# Changes to a minibinder against a Proteus mirabilis protein

The starting design was a helical minibinder of 63 residues, modelled against the colanic acid capsular biosynthesis activation protein of Proteus mirabilis.

Target sequence: MKILIIDECYFTRNGIRHFFLKKNVRHEIIDMSSIEEANHYINNSMPDIIFIDLTKYCREVAHCQHLQYFFSLTQECRLYLYIDANYPDKDRPIALTNNCFILAKRVLPWVLERTSTLTSRCQVFFPHL

Starting design: MTEKELFKEKAEEVKKYLDTDSEKAMEVIRELAKQSEKIAILLFLAYLSAIEGGDYEEFLDQI

Backbone model:
């Protein structure tokens, strides 16, 4: 699978990368520190999964236009949106749609364990509604 | 109905629950997602901004 990671935190990007490569070294991992940088990349190739840290962007409306493009991609890729904040107060991802999931940053390990195995046997649905 | 009109309608609905019921706020956003995933995610960002100490109304005005 091709995975795009958008997060300012090097350690989080590297952690996600290692989770995927541990399961399959053939995963193509692309990581970027900003949504603006990612916009330049995405025009050339569509990833299978996108991870976005929303923590910064919930306070900076000026980035909303860059984000809006990624939010329109749910028909073509799986989107994981995470935030280091008080909400969502859940130990599991919240399915907004079949292809868009919202989670607290602390839930990332749970998601990574389940998504890093999806390359050949993608049948796992998170509970939703 | 335009996307902007739909967004504003659902934003008023979410506003009722900002301080009191996060589960209901998320239900409004999830129902919106059945109509427009993009607008639902934008409303989710507005909601997150409010609970992180931002100004919900100011955020909405810039969408």
């Amino acid at each position: 699978m091709k995975i795009l990671i958008i997060d300012e935190c090097y350690f989080t990007r590297n952690g996600i990368r290692h989770f995927f490569l541990k399961k399959n070294v053939r995963h193509e991992i692309i990581d970027m520190s900003s949504i603006e940088e990612a916009n330049h990349y995405i025009n050339n190739s569509m990833p299978d999964i996108i991870f976005i840290d929303l923590t910064k962007y919930c306070r900076e409306v000026a980035h909303c236009q860059h984000l809006q493009y990624f939010f329109s991609l749910t028909q073509e890729c799986r989107l994981y949106l995470y935030i280091d904040a008080n909400y969502p107060d859940k130990d599991r991802p919240i399915a907004l749609t079949n292809n868009c999931f919202i989670l607290a940053k602390r839930v990332l390990p749970w998601v990574l364990e389940r998504t890093s195995t999806l390359t050949s046997r993608c049948q796992v649905f998170f509970p939703h509604l | 109905m335009t996307e902007k009109e739909l967004f504003k309608e659902k934003a008023e609905e979410v506003k009722k629950y900002l301080d009191t019921d996060s589960e209901k706020a998320m239900e409004v956003i999830r129902e919106l997602a059945k109509q427009s995933e993009k607008i639902a995610i934008l409303l989710f960002l507005a909601y997150l901004s409010a609970i992180e100490g931002g100004d919900y109304e100011e955020f909405l005005d810039q969408i």

All structures and binding effects described here were computed, and none was measured.

The binder's third helix made most of the interface. Its I41, L42, F44, L45 and L48 lay across a largely nonpolar target surface that included L54, C58, F71, L81, I83, Y87 and I102. At one end, binder E37 hydrogen-bonded to target T74 and T97; at the other, binder E52 formed a salt bridge with target R59. The second helix reached target Y87, K90 and L96, and the fourth met target V61 and C64.

## Round 1: K38→E

With K38→E, the binder was less likely to bind than the starting design, by the model. The lysine, early in the third helix, had rested against target F71. Glutamate reverses the charge and offers an aromatic ring less hydrocarbon, but the variant could not be placed reliably, so the cause remained uncertain. The change was dropped.

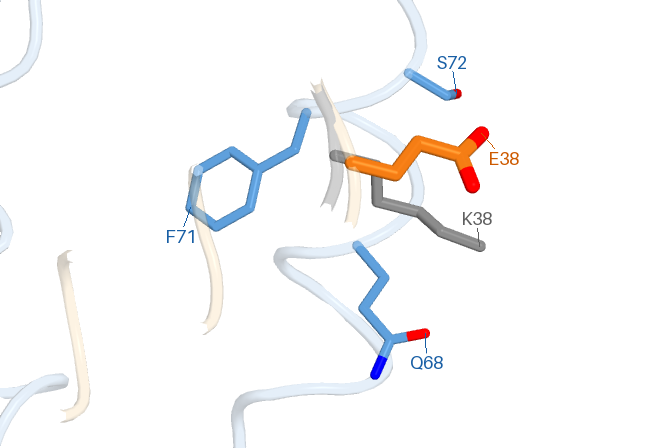
K38→E laid onto the earlier pose near target Q68, F71 and S72, with the old side chain gray, the new one orange and target residues blue. Only one of the repeated predictions is pictured each time, with dashes for its possible hydrogen bonds; the description keeps to bonds found in a majority of the models.

## Round 2: Y47→W

Y47→W was predicted to strengthen binding, and this variant became the current lead. Both rings leaned from the third helix onto target Y87, and the larger indole may have covered it better. Elsewhere, binder F44 gained target P88 and binder Q62 gained target C64, while binder L42 and L45 left target F71.

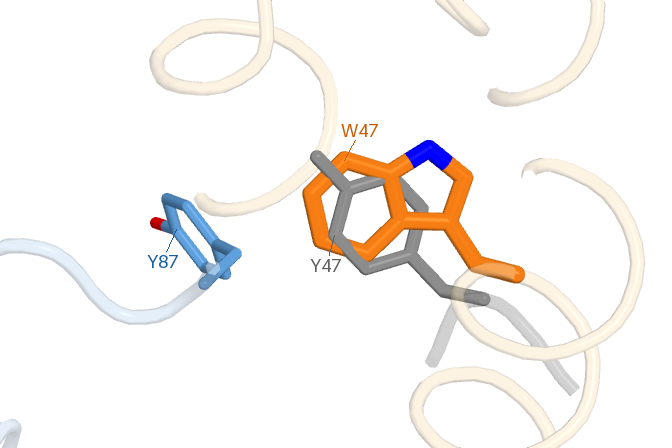
Y47→W beside target Y87.

## Round 3: F59→I

In the fourth helix, F59→I performed about as well as the current lead in silico and was not kept. In this lead the phenylalanine touched only target V61, a nonpolar contact that isoleucine also supplied.

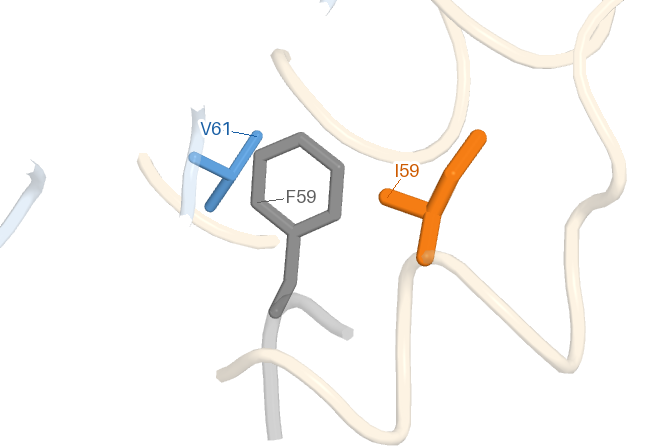
F59→I beside target V61, with the old binder laid onto the new pose.

## Round 4: S49→Y

The S49→Y variant was superior by the score and became the current lead. The serine, in the third helix, had hydrogen-bonded to the backbone of target C58; tyrosine instead lay against target R59. An aromatic ring suits arginine's long stem and flat head, which may have repaid the lost bond. The pose also shifted, and binder E23 lost its salt bridge to target K90, so the benefit may not have been purely local.

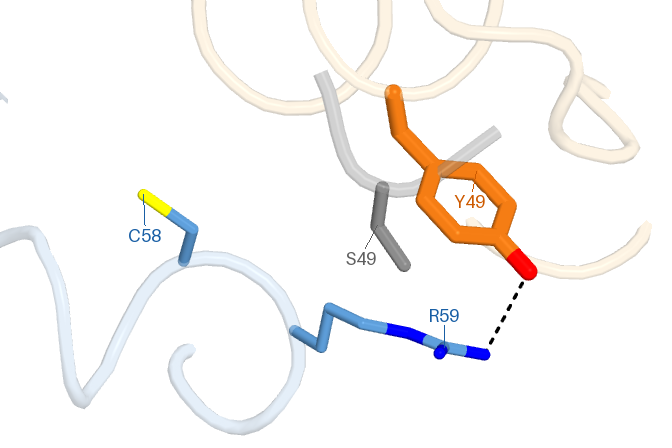
S49→Y with target C58 and R59.

## Round 5: L45→I

L45→I was expected to give a much weaker binder and was discarded. At the middle of the third helix, leucine had touched target L54 and V61, whereas isoleucine met L54, C58 and F71. Binder S22, E37 and F44 lost their respective contacts with target P88, C100 and I94. Branching near the backbone may have unsettled this particular pose, though the local contacts did not explain so large a drop.

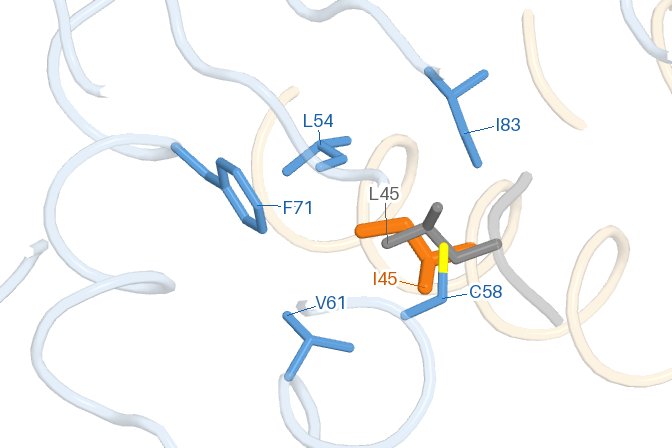
L45→I among target L54, C58, V61, F71 and I83.

## Round 6: E37→Q

E37→Q outperformed the current lead in silico by a wide margin and was carried forward. At the start of the third helix, glutamine kept the hydrogen bond to target T97 and the packing against T97 and C100, while giving up T74. The two side chains are similar in size, which suggested that this site favored a neutral amide, less costly to withdraw from water than a carboxylate. Binder E23 and M26 also gained contact with target P88.

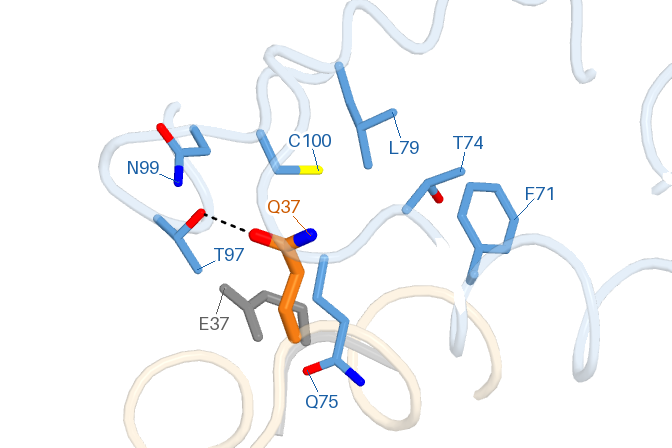
E37→Q near target T74, T97 and C100.

## Round 7: F59→L

F59→L was predicted to weaken binding, so phenylalanine stayed. Its ring now spanned target V61 and C64, and leucine reached only V61. Losing C64 could explain the contrast with isoleucine in round 3, when the ring had no such contact to lose.

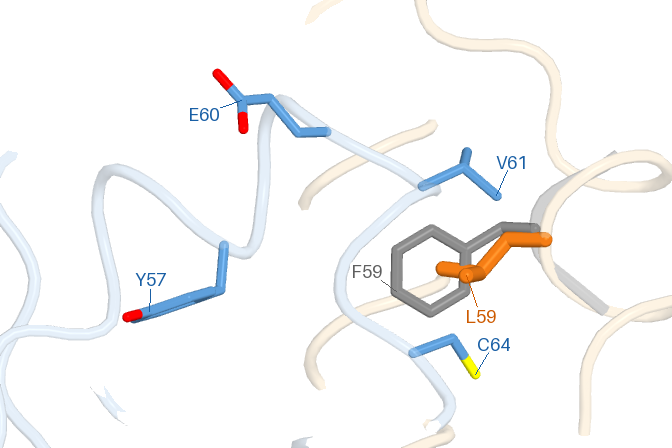
F59→L near target Y57, E60, V61 and C64.

## Round 8: Q37→V

The Q37→V variant was inferior by the score and was set aside. Valine touched target T74 and C100, but its side chain could not replace glutamine's hydrogen bond to target T97. Being uncharged was apparently only part of what this position needed.

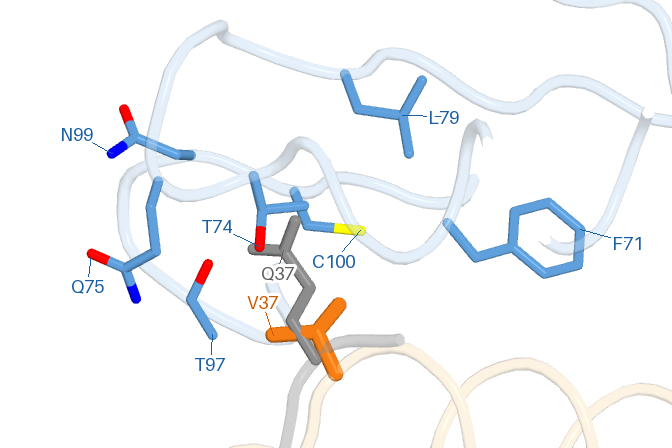
Q37→V with target T74, T97 and C100.

## Round 9: E52→I

E52→I left predicted binding about the same and was not adopted. At the end of the third helix, the glutamate no longer made its original salt bridge and only grazed target N86. Isoleucine settled against target R59, seemingly trading one marginal contact for another.

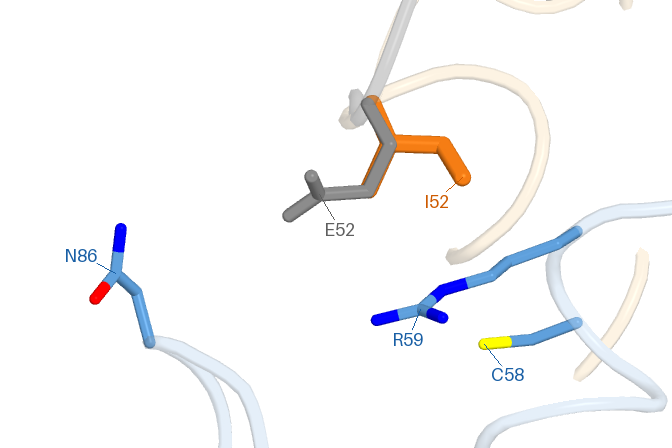
E52→I near target C58, R59 and N86.

## Round 10: Q37→D

By the model, Q37→D made the design far less likely to bind, and glutamine was retained. Aspartate hydrogen-bonded to both target T74 and T97 but did not reach C100. The pose shifted, and binder A33 came away from target L96. The added hydrogen bond probably could not offset the return of a negative charge on a shorter side chain.

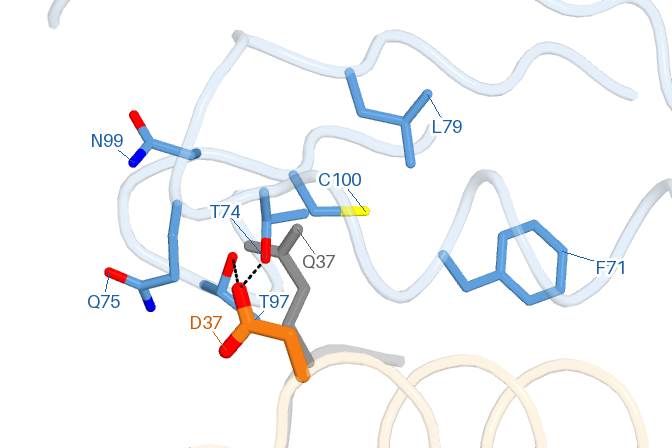
Q37→D beside target T74, T97 and C100.

## Round 11: L45→I

Tried on the lead that now carried Q37, L45→I was about level by the score and was not kept. This time leucine and isoleucine touched the same target residues, L54, C58 and L67. The heavy penalty in round 5 therefore seemed to depend on how that earlier design sat.

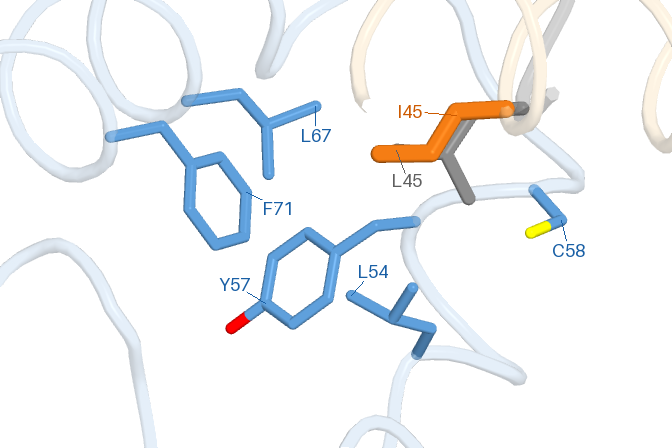
L45→I among target L54, C58 and L67.

## Round 12: Q37→G

Q37→G greatly underperformed the current lead in silico and was rejected. Glycine only brushed target F71 and T74, with neither the hydrogen bond to T97 nor the packing against C100. Losing both, perhaps along with some helix stability, would explain why it fared worse than valine.

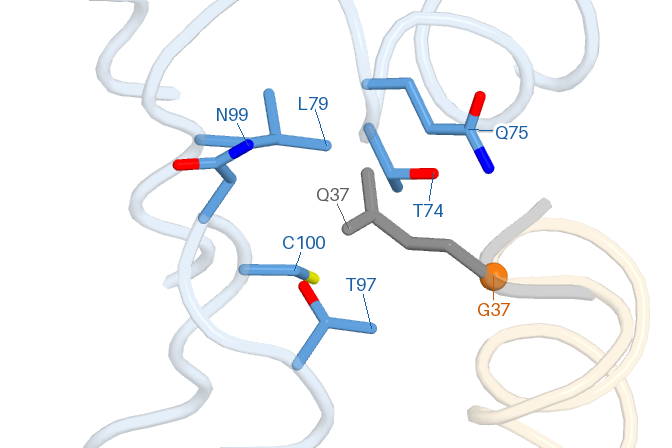
Q37→G near target T74, T97 and C100.

## Round 13: I41→V

The I41→V variant was expected to bind about as well as the current lead, which stayed in place. One carbon smaller, valine still reached from the third helix to target F71 and L81, but lost C100. The retained nonpolar contacts appeared sufficient.

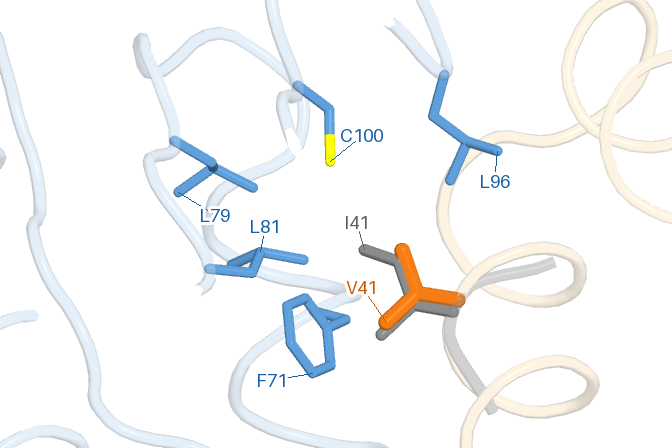
I41→V among target F71, L81 and C100.

## Round 14: K38→P

K38→P made little difference to the score and was not carried forward. Proline preserved lysine's contacts with target F71 and S72 and added Q75. Proline is often tolerated in a helix's first turn, which may have applied here. A positive charge did not seem necessary at this position.

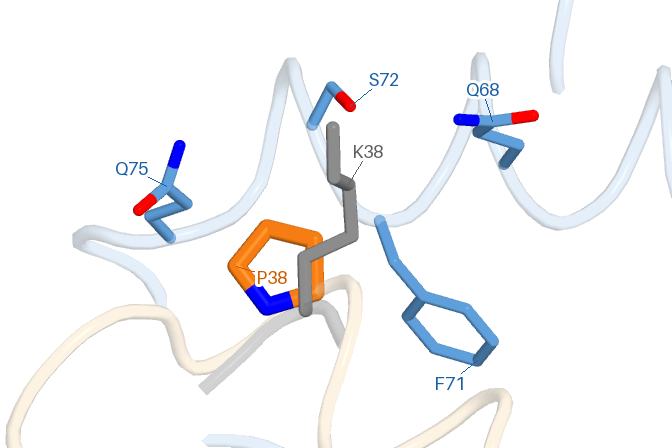
K38→P beside target F71, S72 and Q75.

## Round 15: F44→M

With F44→M, the design was about as likely to bind, by the model, and the current lead was unchanged. The third-helix phenylalanine had touched target Y87 and I102, while methionine kept only I102. Binder S22 and M26 picked up target Y87, possibly compensating.

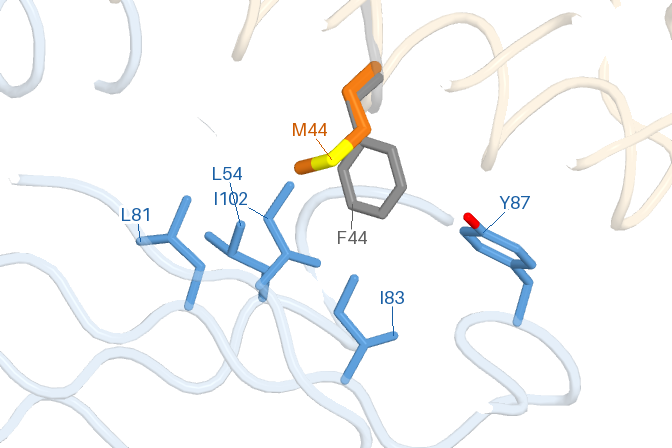
F44→M near target Y87 and I102.

## Round 16: L45→V

L45→V roughly matched the current lead in silico and was not taken up. The shorter valine held target C58 but lost L54 and L67. Binder E23 regained its salt bridge to target K90, and binder L48 met target Y87, which may have balanced the loss.

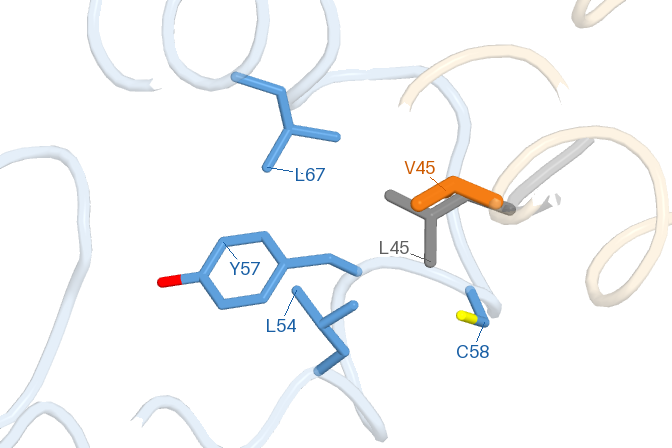
L45→V with target L54, C58 and L67.

## Round 17: L48→F

L48→F was predicted to leave binding essentially unchanged, so leucine remained. Late in the third helix, phenylalanine kept target C58 and I83 and exchanged A85 for Y87. The site seemed to have room for a ring without rewarding it.

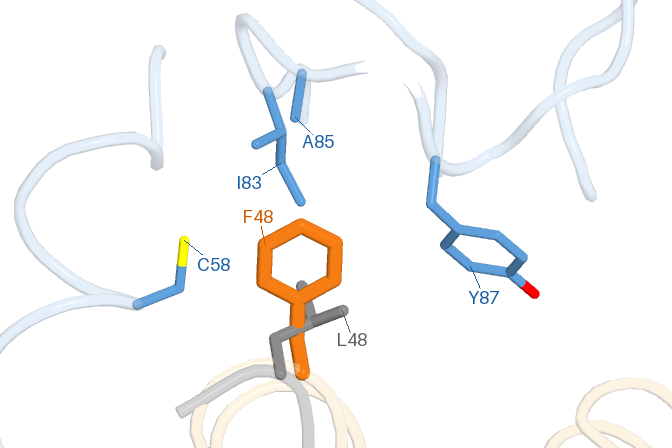
L48→F among target C58, I83, A85 and Y87.

## The final design and what the target favors

The best design was the lead from round 6, carrying Y47→W, S49→Y and E37→Q. It was far superior to the start by the score, and its interface was predicted with confidence.

Final design: MTEKELFKEKAEEVKKYLDTDSEKAMEVIRELAKQSQKIAILLFLAWLYAIEGGDYEEFLDQI

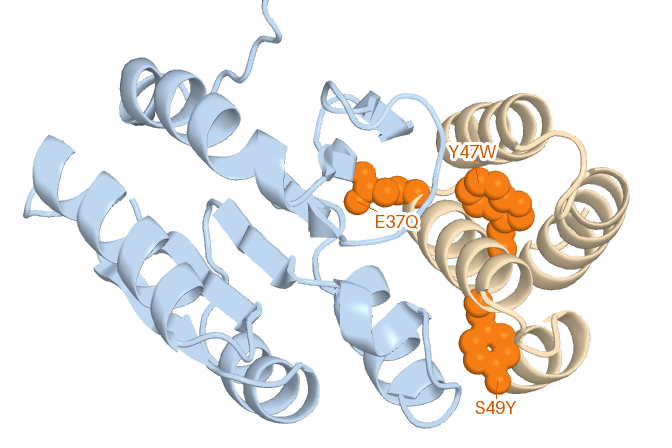
The final complex, with the target pale blue, the binder pale orange and the changed side chains Q37, W47 and Y49 as orange spheres.

The predictions favored a helix with a nonpolar face, flanked by a neutral polar residue at one end and aromatic rings at the other. The sharpest preference was for glutamine at binder position 37, hydrogen-bonding to target T97 while touching C100. Tryptophan was favored at binder position 47, against target Y87 and P88, and tyrosine at 49, along target C58 to V61. In the fourth helix, binder F59 was preferred to leucine when it spanned target V61 and C64.

Binder positions 41, 44, 45 and 48 carried the central packing. In the final design each accepted another nonpolar side chain without predicted gain, although position 45 had been sensitive in an earlier lead. The predictions argued against an acid, valine or glycine at binder position 37 and, with less structural evidence, against glutamate at 38.